# Design review: a helical minibinder for a plant ACT-like domain

Target, the ACT-like domain-containing sequence of a plant bHLH transcription factor: MDDTTILDKAKDYVENLQERVKELEQESGSNINMCNNKRTQNVNSNEYSCGTDDNLPVVQAKVLQREVLVIIYCEKQNGVILKILTHLENLHLSVVNSSVLQFGKSNLNITIVAQMGDGYKITVDELVKTLRLVISTQ

Starting binder, 83 residues: SSEIEREIDEIIRRFFRVTESVVETGDLEEAERELESILSQIGRLLSSLRKAGLEDSSPYSILEYLYQSISNFLSFVREARNN

Folding the sequences together gives this model.
């Protein structure tokens, strides 16, 4: 595959991504920060998901040192990122890093690292259960 | 779909698998190695796009975002390994 063919494919990819970003910005309707880079980007990937809709949301968490790693795979829905972040703040978890990546047309991969604050009192199992409820309530 | 689009999709999948593995097994050495491999892959893609004059393109911006996000996670993994 030569350089000319690669360039043509890159141009097509760029055009498709621009359309997808516009769709996501319209759907979100908000300027939720996705990372410290200050770019609102969603990467279009394959349309298949890692699991069926009956398996969503997937919520997992682990405590490492004084931080909590939270991973979420869920259907895209209006305000879900804000719900997750608000829930974590209410539990006294201060988000240090987050990434929100679109996977397929309808799913999000969310990774959050949060610092435990003095008021954080629940177990990882309780955190996971309450996050599932927050995401599923709509 | 384009070749760069497929590479980006694979990077996202690899990254999420690493995060799942950290939660499931706690194997931070394996996670660090895989994250370093993913960052090397992104670096090569960024270099290729620079040589093609596509630094202002959306794939380039997406790869920069991924590089930063995965680097932040690698720092978290390294800190957790060192206690």

The binder sets its first and third helices against the target's strands. There the target presents nonpolar side chains, including Leu64, Leu69, Ile71, Leu101, Phe103 and Val113, alongside polar ones such as Gln60, Glu67 and Asn97.

All structures and binding outcomes here are computed, and none has been measured. Each candidate is built from and compared with the reference, meaning the best design so far. Edited positions always belong to the binder.

## 1. Position 80

The edit is isoleucine in place of Ala80, which rests against target Leu64 from the third helix. It yields a far tighter predicted binder and becomes the reference. The pose shifts, and Ile80 touches both Leu64 and Gln65 of the target, with a backbone hydrogen bond to the latter. The larger side chain probably fills space that alanine leaves open.

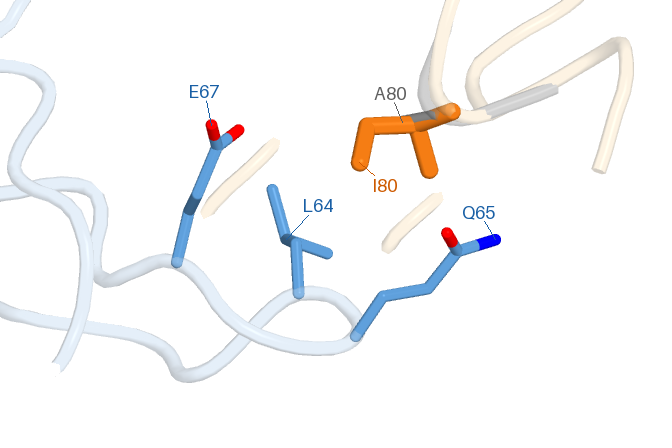
Isoleucine in place of Ala80 near target Leu64, Gln65 and Glu67, with the old side chain gray, the new one orange and target residues blue. These views use one predicted model apiece and draw its polar contacts as dashes; the description keeps to bonds found in a majority of the models.

## 2. Position 13

Asparagine goes in place of Arg13, a first-helix residue that only grazes target Phe103. Of the two designs, the reference is the better predicted binder. Asn13 sits more closely against Phe103, but the pose moves and binder Ile62 leaves target Leu24. Asparagine's poor fit to helices may contribute, though the contacts give no clear explanation.

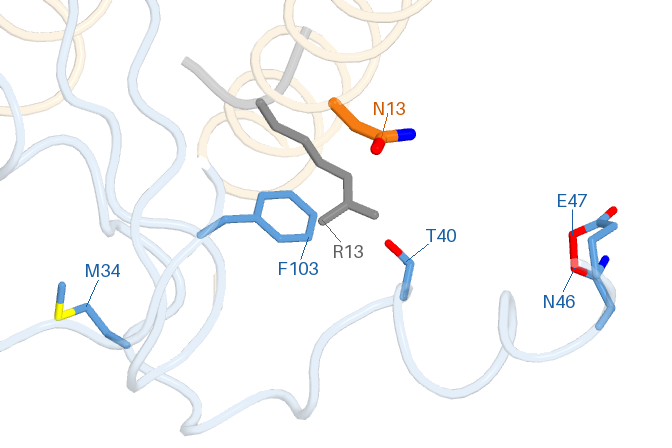
Asparagine in place of Arg13, with target Met34 and Phe103.

## 3. Positions 16 and 20

This candidate has methionine in place of Phe16, which touches target Ile71 and Asn109, and arginine in place of Glu20, which also touches Ile71. It outperforms the reference in prediction, and both edits are carried forward. In a shifted pose, Met16 meets target Tyr73, Phe103 and Asn109, while Arg20 and binder Glu24 hydrogen-bond to target Gln60. Methionine's flexibility and arginine's reach could each help, and their effects cannot be separated.

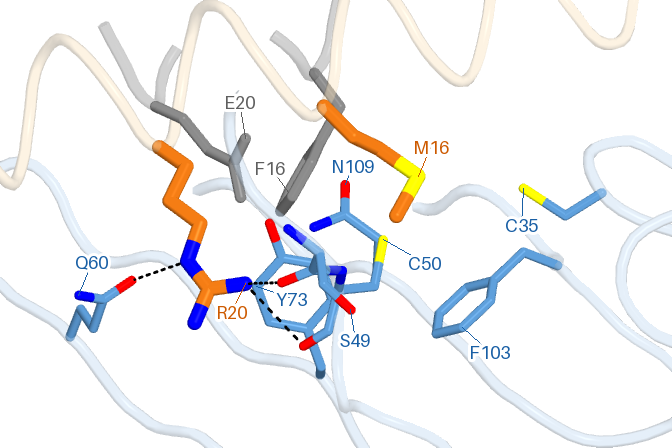
Methionine in place of Phe16 and arginine in place of Glu20, with target Gln60, Tyr73, Phe103 and Asn109.

## 4. Positions 20 and 76

The edits are leucine in place of Arg20, a hydrogen-bond partner of target Gln60, and valine in place of Phe76, which lies against target Leu64, Glu67 and Val113. The candidate should bind far less avidly than the reference, according to the model. Leu20 cannot make the hydrogen bond, and binder Glu24 loses its own as the pose moves. Val76 reaches target Asn97 and Val113 but leaves Leu64 and Glu67. Either loss could be responsible.

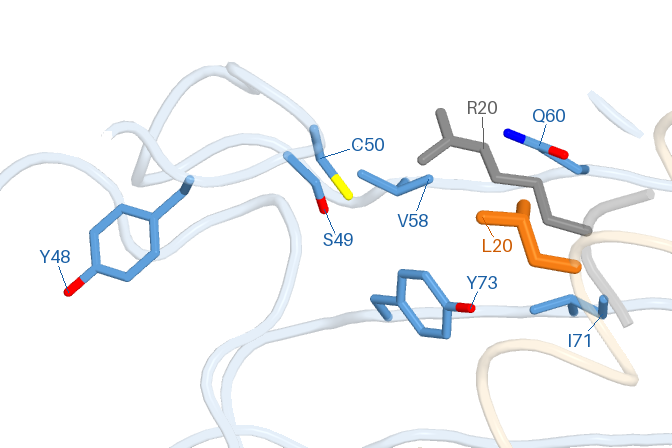
Leucine in place of Arg20, with target Gln60, Ile71 and Tyr73.

## 5. Positions 16 and 22

Serine goes in place of Met16, which contacts target Tyr73, Phe103 and Asn109, and alanine in place of Val22, which contacts target Leu69. The pair weakens predicted affinity severely. The model cannot place this binder reliably, so there are no new contacts to read. Both edits remove nonpolar surface from the first helix, a plausible cause.

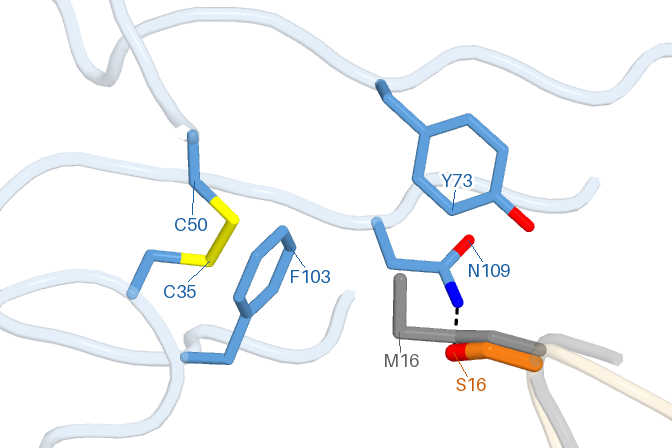
Serine in place of Met16, with target Tyr73, Phe103 and Asn109.

## 6. Positions 16 and 58

Here leucine is in place of Met16, again beside target Tyr73, Phe103 and Asn109, and asparagine in place of Ser58, which brushes target Ile32 from the third helix. These edits yield a much looser predicted binder. The pose changes: Leu16 touches target Leu101 and Asn109 but neither aromatic ring, and Asn58 meets target Glu27. Branched leucine may lack methionine's reach, although Asn58 could also be at fault.

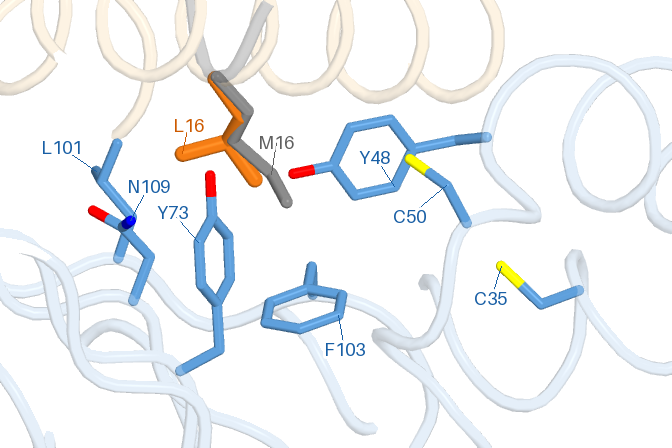
Leucine in place of Met16, with target Tyr73, Leu101, Phe103 and Asn109.

## 7. Position 72

The edit is leucine in place of Asn72, which sits against target Asn97 on the third helix. Between this candidate and the reference, the prediction favors the reference. Leu72 touches the same residue, so the contacts do not explain the drop. A purely nonpolar side chain may simply be a poor neighbor for an amide.

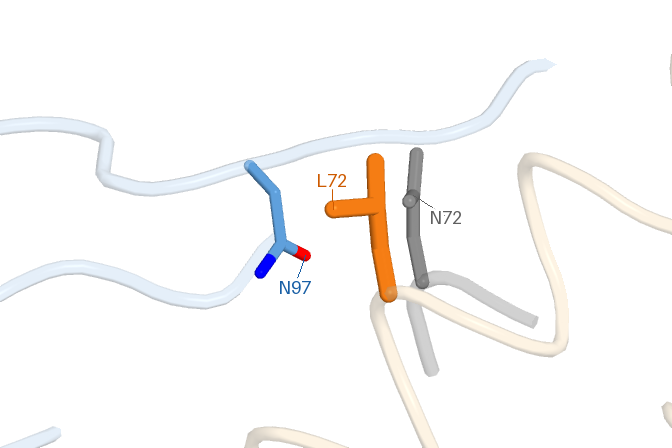
Leucine in place of Asn72, with target Asn97.

## 8. Position 9

Valine goes in place of Asp9, a first-helix residue with no lasting target contact in the reference. In prediction, the candidate badly underperforms the reference, and no dependable pose emerges. No lost contact accounts for this. Trading a charge for a β-branched nonpolar group might disturb the helix or how it docks.

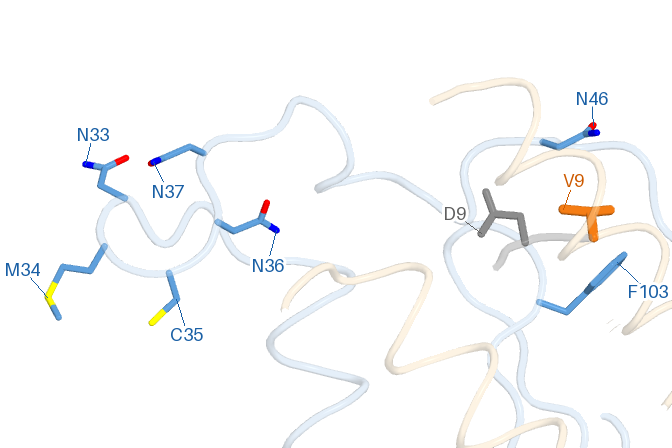
Valine in place of Asp9, with target Asn33, Met34 and Cys35.

## 9. Position 80

This candidate has leucine in place of Ile80, which touches target Leu64 and Gln65 and makes a backbone hydrogen bond to Gln65. It is expected to bind about as avidly as the reference, which keeps Ile80. Leucine preserves all these contacts, suggesting that nonpolar bulk matters here more than branching.

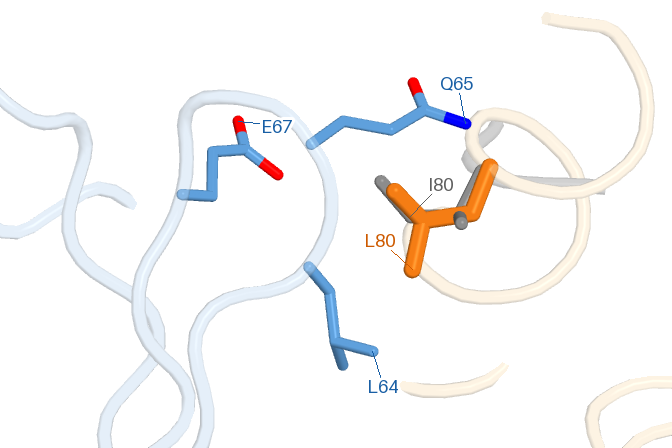
Leucine in place of Ile80, with target Leu64, Gln65 and Glu67.

## 10. Positions 13 and 79

The edits are tyrosine in place of Arg13, now without a steady target contact, and arginine in place of Glu79, whose negative charge lies near target Glu67. Together they improve predicted affinity, and this candidate becomes the reference. Arg79 forms a salt bridge with Glu67, and the shifted pose brings binder Phe76 onto target Leu69. Binder Tyr13 finds no steady partner. Relief of charge repulsion is a likely reason, though neither edit is tried alone.

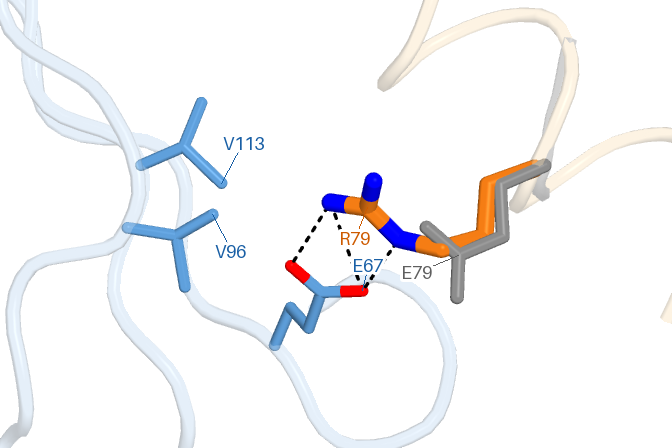
Arginine in place of Glu79, with target Glu67, Val96 and Val113.

## 11. Positions 20 and 76

Glutamine goes in place of Arg20, which hydrogen-bonds to target Gln60 and lies along Ile71 and Tyr73. Tyrosine goes in place of Phe76, which covers target Leu64, Glu67, Leu69 and Val113. The result is a looser predicted binder. Gln20 hydrogen-bonds to target Gln60 and Tyr73, but the pose shifts, binder Glu24 loses its bond to Gln60, and Tyr76 leaves both leucines. The new hydrogen bond apparently does not make up for these losses.

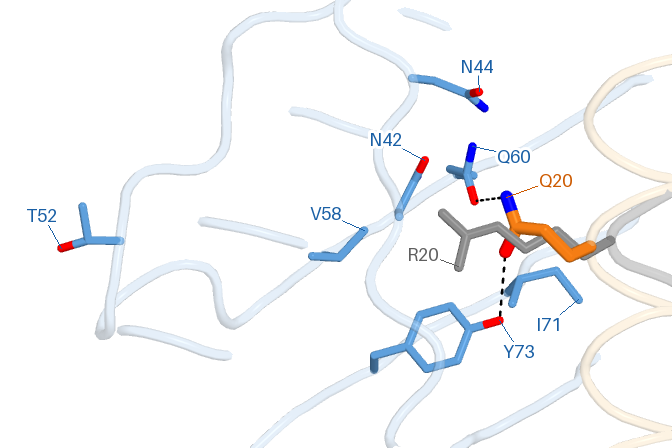
Glutamine in place of Arg20, with target Gln60, Ile71 and Tyr73.

## 12. Positions 15 and 19

Methionine goes in place of both Phe15, which rests on target Leu101, and Thr19, which skims target Leu69, Ile71 and Thr111. Of the two designs, the reference is by far the better predicted binder. Met19 settles against Leu69 and Thr111, but Met15 hardly reaches Leu101. The pose moves, and binder Met16, Arg20 and Glu24 each lose contact with a partner. Loss of the ring, crowding at position 19, or both may unseat the first helix.

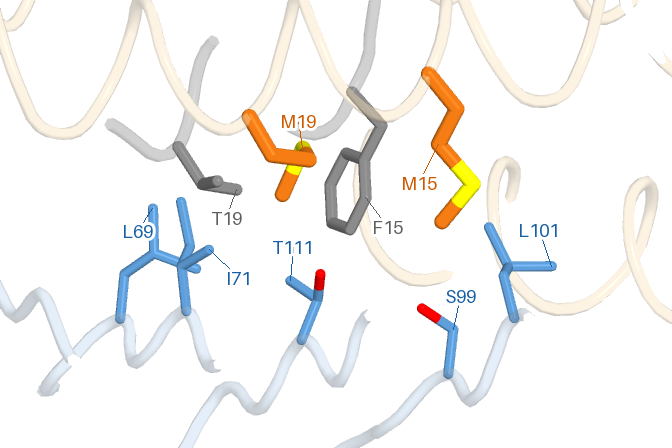
Methionine in place of Phe15 and Thr19, with target Leu69, Ile71, Ser99, Leu101 and Thr111.

## 13. Position 73

The edit is methionine in place of Phe73, which spans target Leu69, Thr111 and Val113 from the third helix. The candidate roughly matches the reference in prediction and is not kept. Met73 retains only Leu69. In the shifted pose, however, binder Met16 gains a backbone hydrogen bond to target Tyr73 and binder Val23 meets target Lys62, which may compensate.

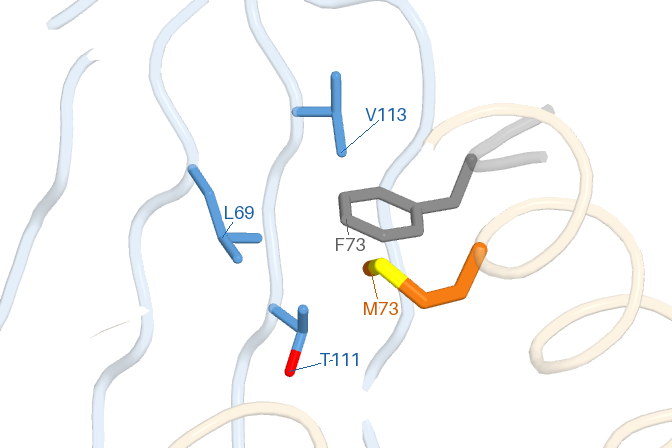
Methionine in place of Phe73, with target Leu69, Thr111 and Val113.

## 14. Position 76

Histidine goes in place of Phe76, the ring against target Leu64, Glu67, Leu69 and Val113. This binder is expected to hold the target less avidly than the reference. His76 touches target Val96 and Val113 but neither leucine, and neighboring binder Asn72 and Phe73 lose contact with target Asn97 and Thr111, respectively. A smaller, more polar ring probably covers this largely nonpolar patch less well.

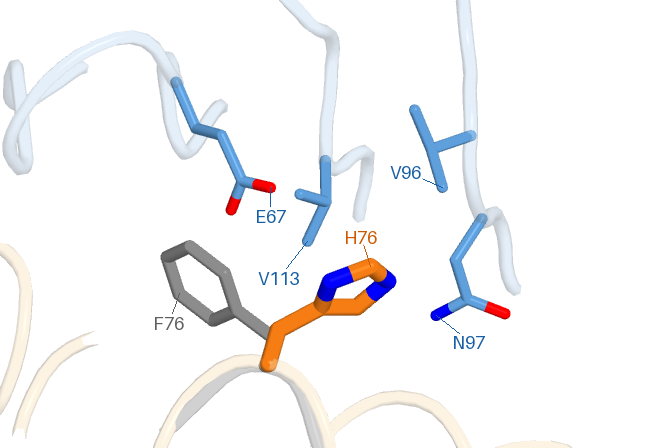
Histidine in place of Phe76, with target Glu67, Val96, Asn97 and Val113.

## 15. Position 72

This candidate has arginine in place of Asn72, the neighbor of target Asn97. The edit leaves predicted affinity about as it is, and the reference stands. Arg72 adds hydrogen bonds involving backbone atoms at target Asn97 and Ser98, while binder Phe76 slips off target Leu69. Taken with the leucine result, this suggests that the position suits polar side chains without rewarding extra hydrogen bonds.

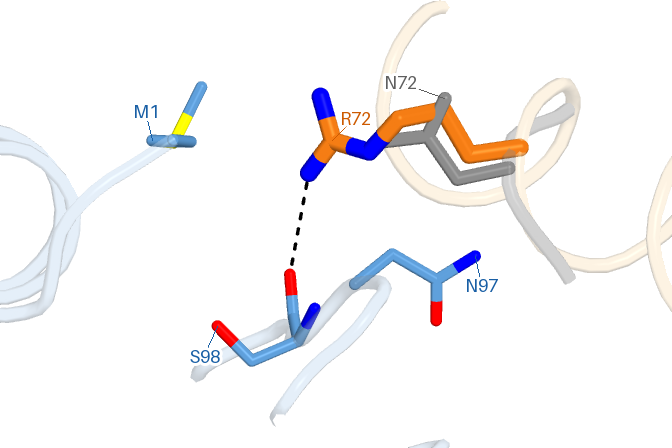
Arginine in place of Asn72, with target Met1, Asn97 and Ser98.

## 16. Positions 15 and 76

The edits are lysine in place of Phe15, which lies on target Leu101, and tyrosine in place of Phe76, which meets target Leu64, Glu67, Leu69 and Val113. They yield a far looser predicted binder. Lys15 stays against Leu101 and hydrogen-bonds to target Ser99 and Thr111, while Tyr76 loses Leu69. Burying a charge beside Leu101 is probably costly, but the tyrosine may share the blame.

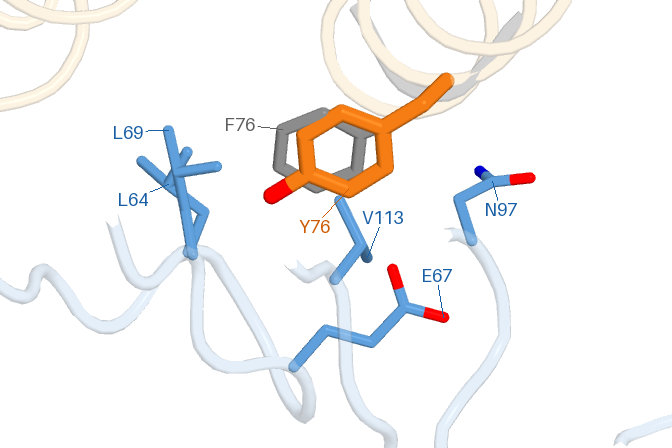
Tyrosine in place of Phe76, with target Leu64, Glu67, Leu69 and Val113.

## 17. Position 25

Valine goes in place of Thr25, a first-helix residue in glancing contact with target Lys62. Neither design is clearly the better predicted binder, so the reference is unchanged. Val25 makes no steady contact, and binder Thr19 takes over from Arg20 against target Ile71. The position seems too peripheral for the hydroxyl to matter.

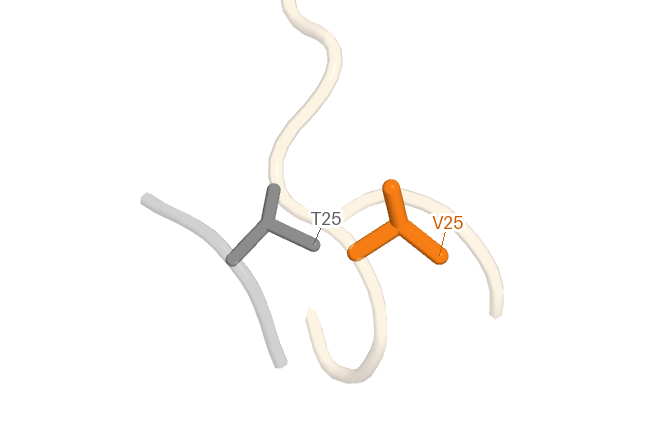
Valine in place of Thr25, with no target residue near enough to be drawn.

## 18. Position 79

The edit is tyrosine in place of Arg79, the salt-bridge partner of target Glu67. In prediction, the candidate about matches the reference and is not adopted. Tyr79 only brushes target Gln65 and Glu67, so the salt bridge appears dispensable. If this position contributes to the gain in candidate 10, removing glutamate probably matters more than adding a positive charge.

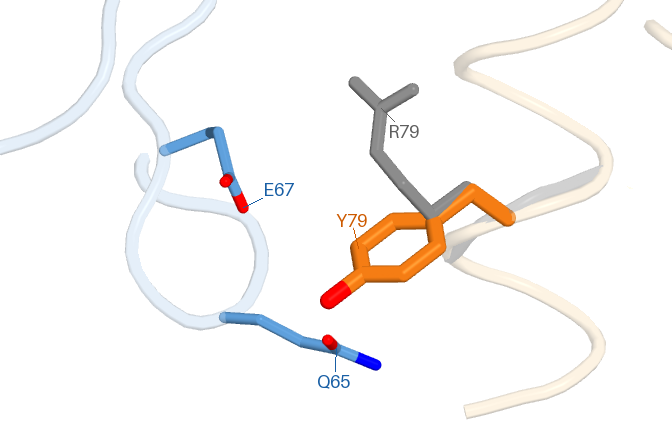
Tyrosine in place of Arg79, with target Gln65 and Glu67.

## What the predictions favor

The best design is candidate 10, carrying Tyr13, Met16, Arg20, Arg79 and Ile80. Its modelled interface is confident, and it is predicted to bind far better than the starting design.

Final sequence: SSEIEREIDEIIYRFMRVTRSVVETGDLEEAERELESILSQIGRLLSSLRKAGLEDSSPYSILEYLYQSISNFLSFVRRIRNN

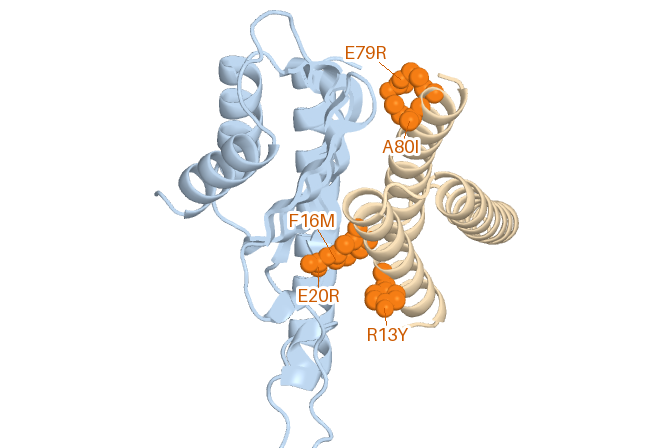
The whole final complex, with the target pale blue, the binder pale orange and side chains that differ from the start as orange spheres.

The predictions favor broad nonpolar coverage of the target's strands, with polar residues at the margins. On the binder's third helix, they favor isoleucine or leucine at 80, against target Leu64 and Gln65, and phenylalanine at 76, across target Leu64, Leu69 and Val113. Position 73 accepts phenylalanine or methionine over target Leu69. Position 72 prefers a polar side chain beside target Asn97, and 79 accepts arginine or tyrosine near target Glu67. Binder Ile12, Tyr65 and Leu66 surround target Leu101 but remain untested.

On the first helix, the favored set is Phe15 on target Leu101, Met16 against target Tyr73 and Phe103, Val22 on target Leu69, and Arg20 with Glu24 hydrogen-bonding to target Gln60. The evidence at 15, 16, 20 and 22 comes from paired edits, so each preference is less certain.

The single edits that the predictions disfavor are valine at 9, asparagine at 13, leucine at 72 and histidine at 76, along with leaving alanine at 80. More tentatively, they argue against an acidic side chain near target Glu67, against shrinking the first helix's nonpolar residues, and against giving up nonpolar contact to gain hydrogen bonds.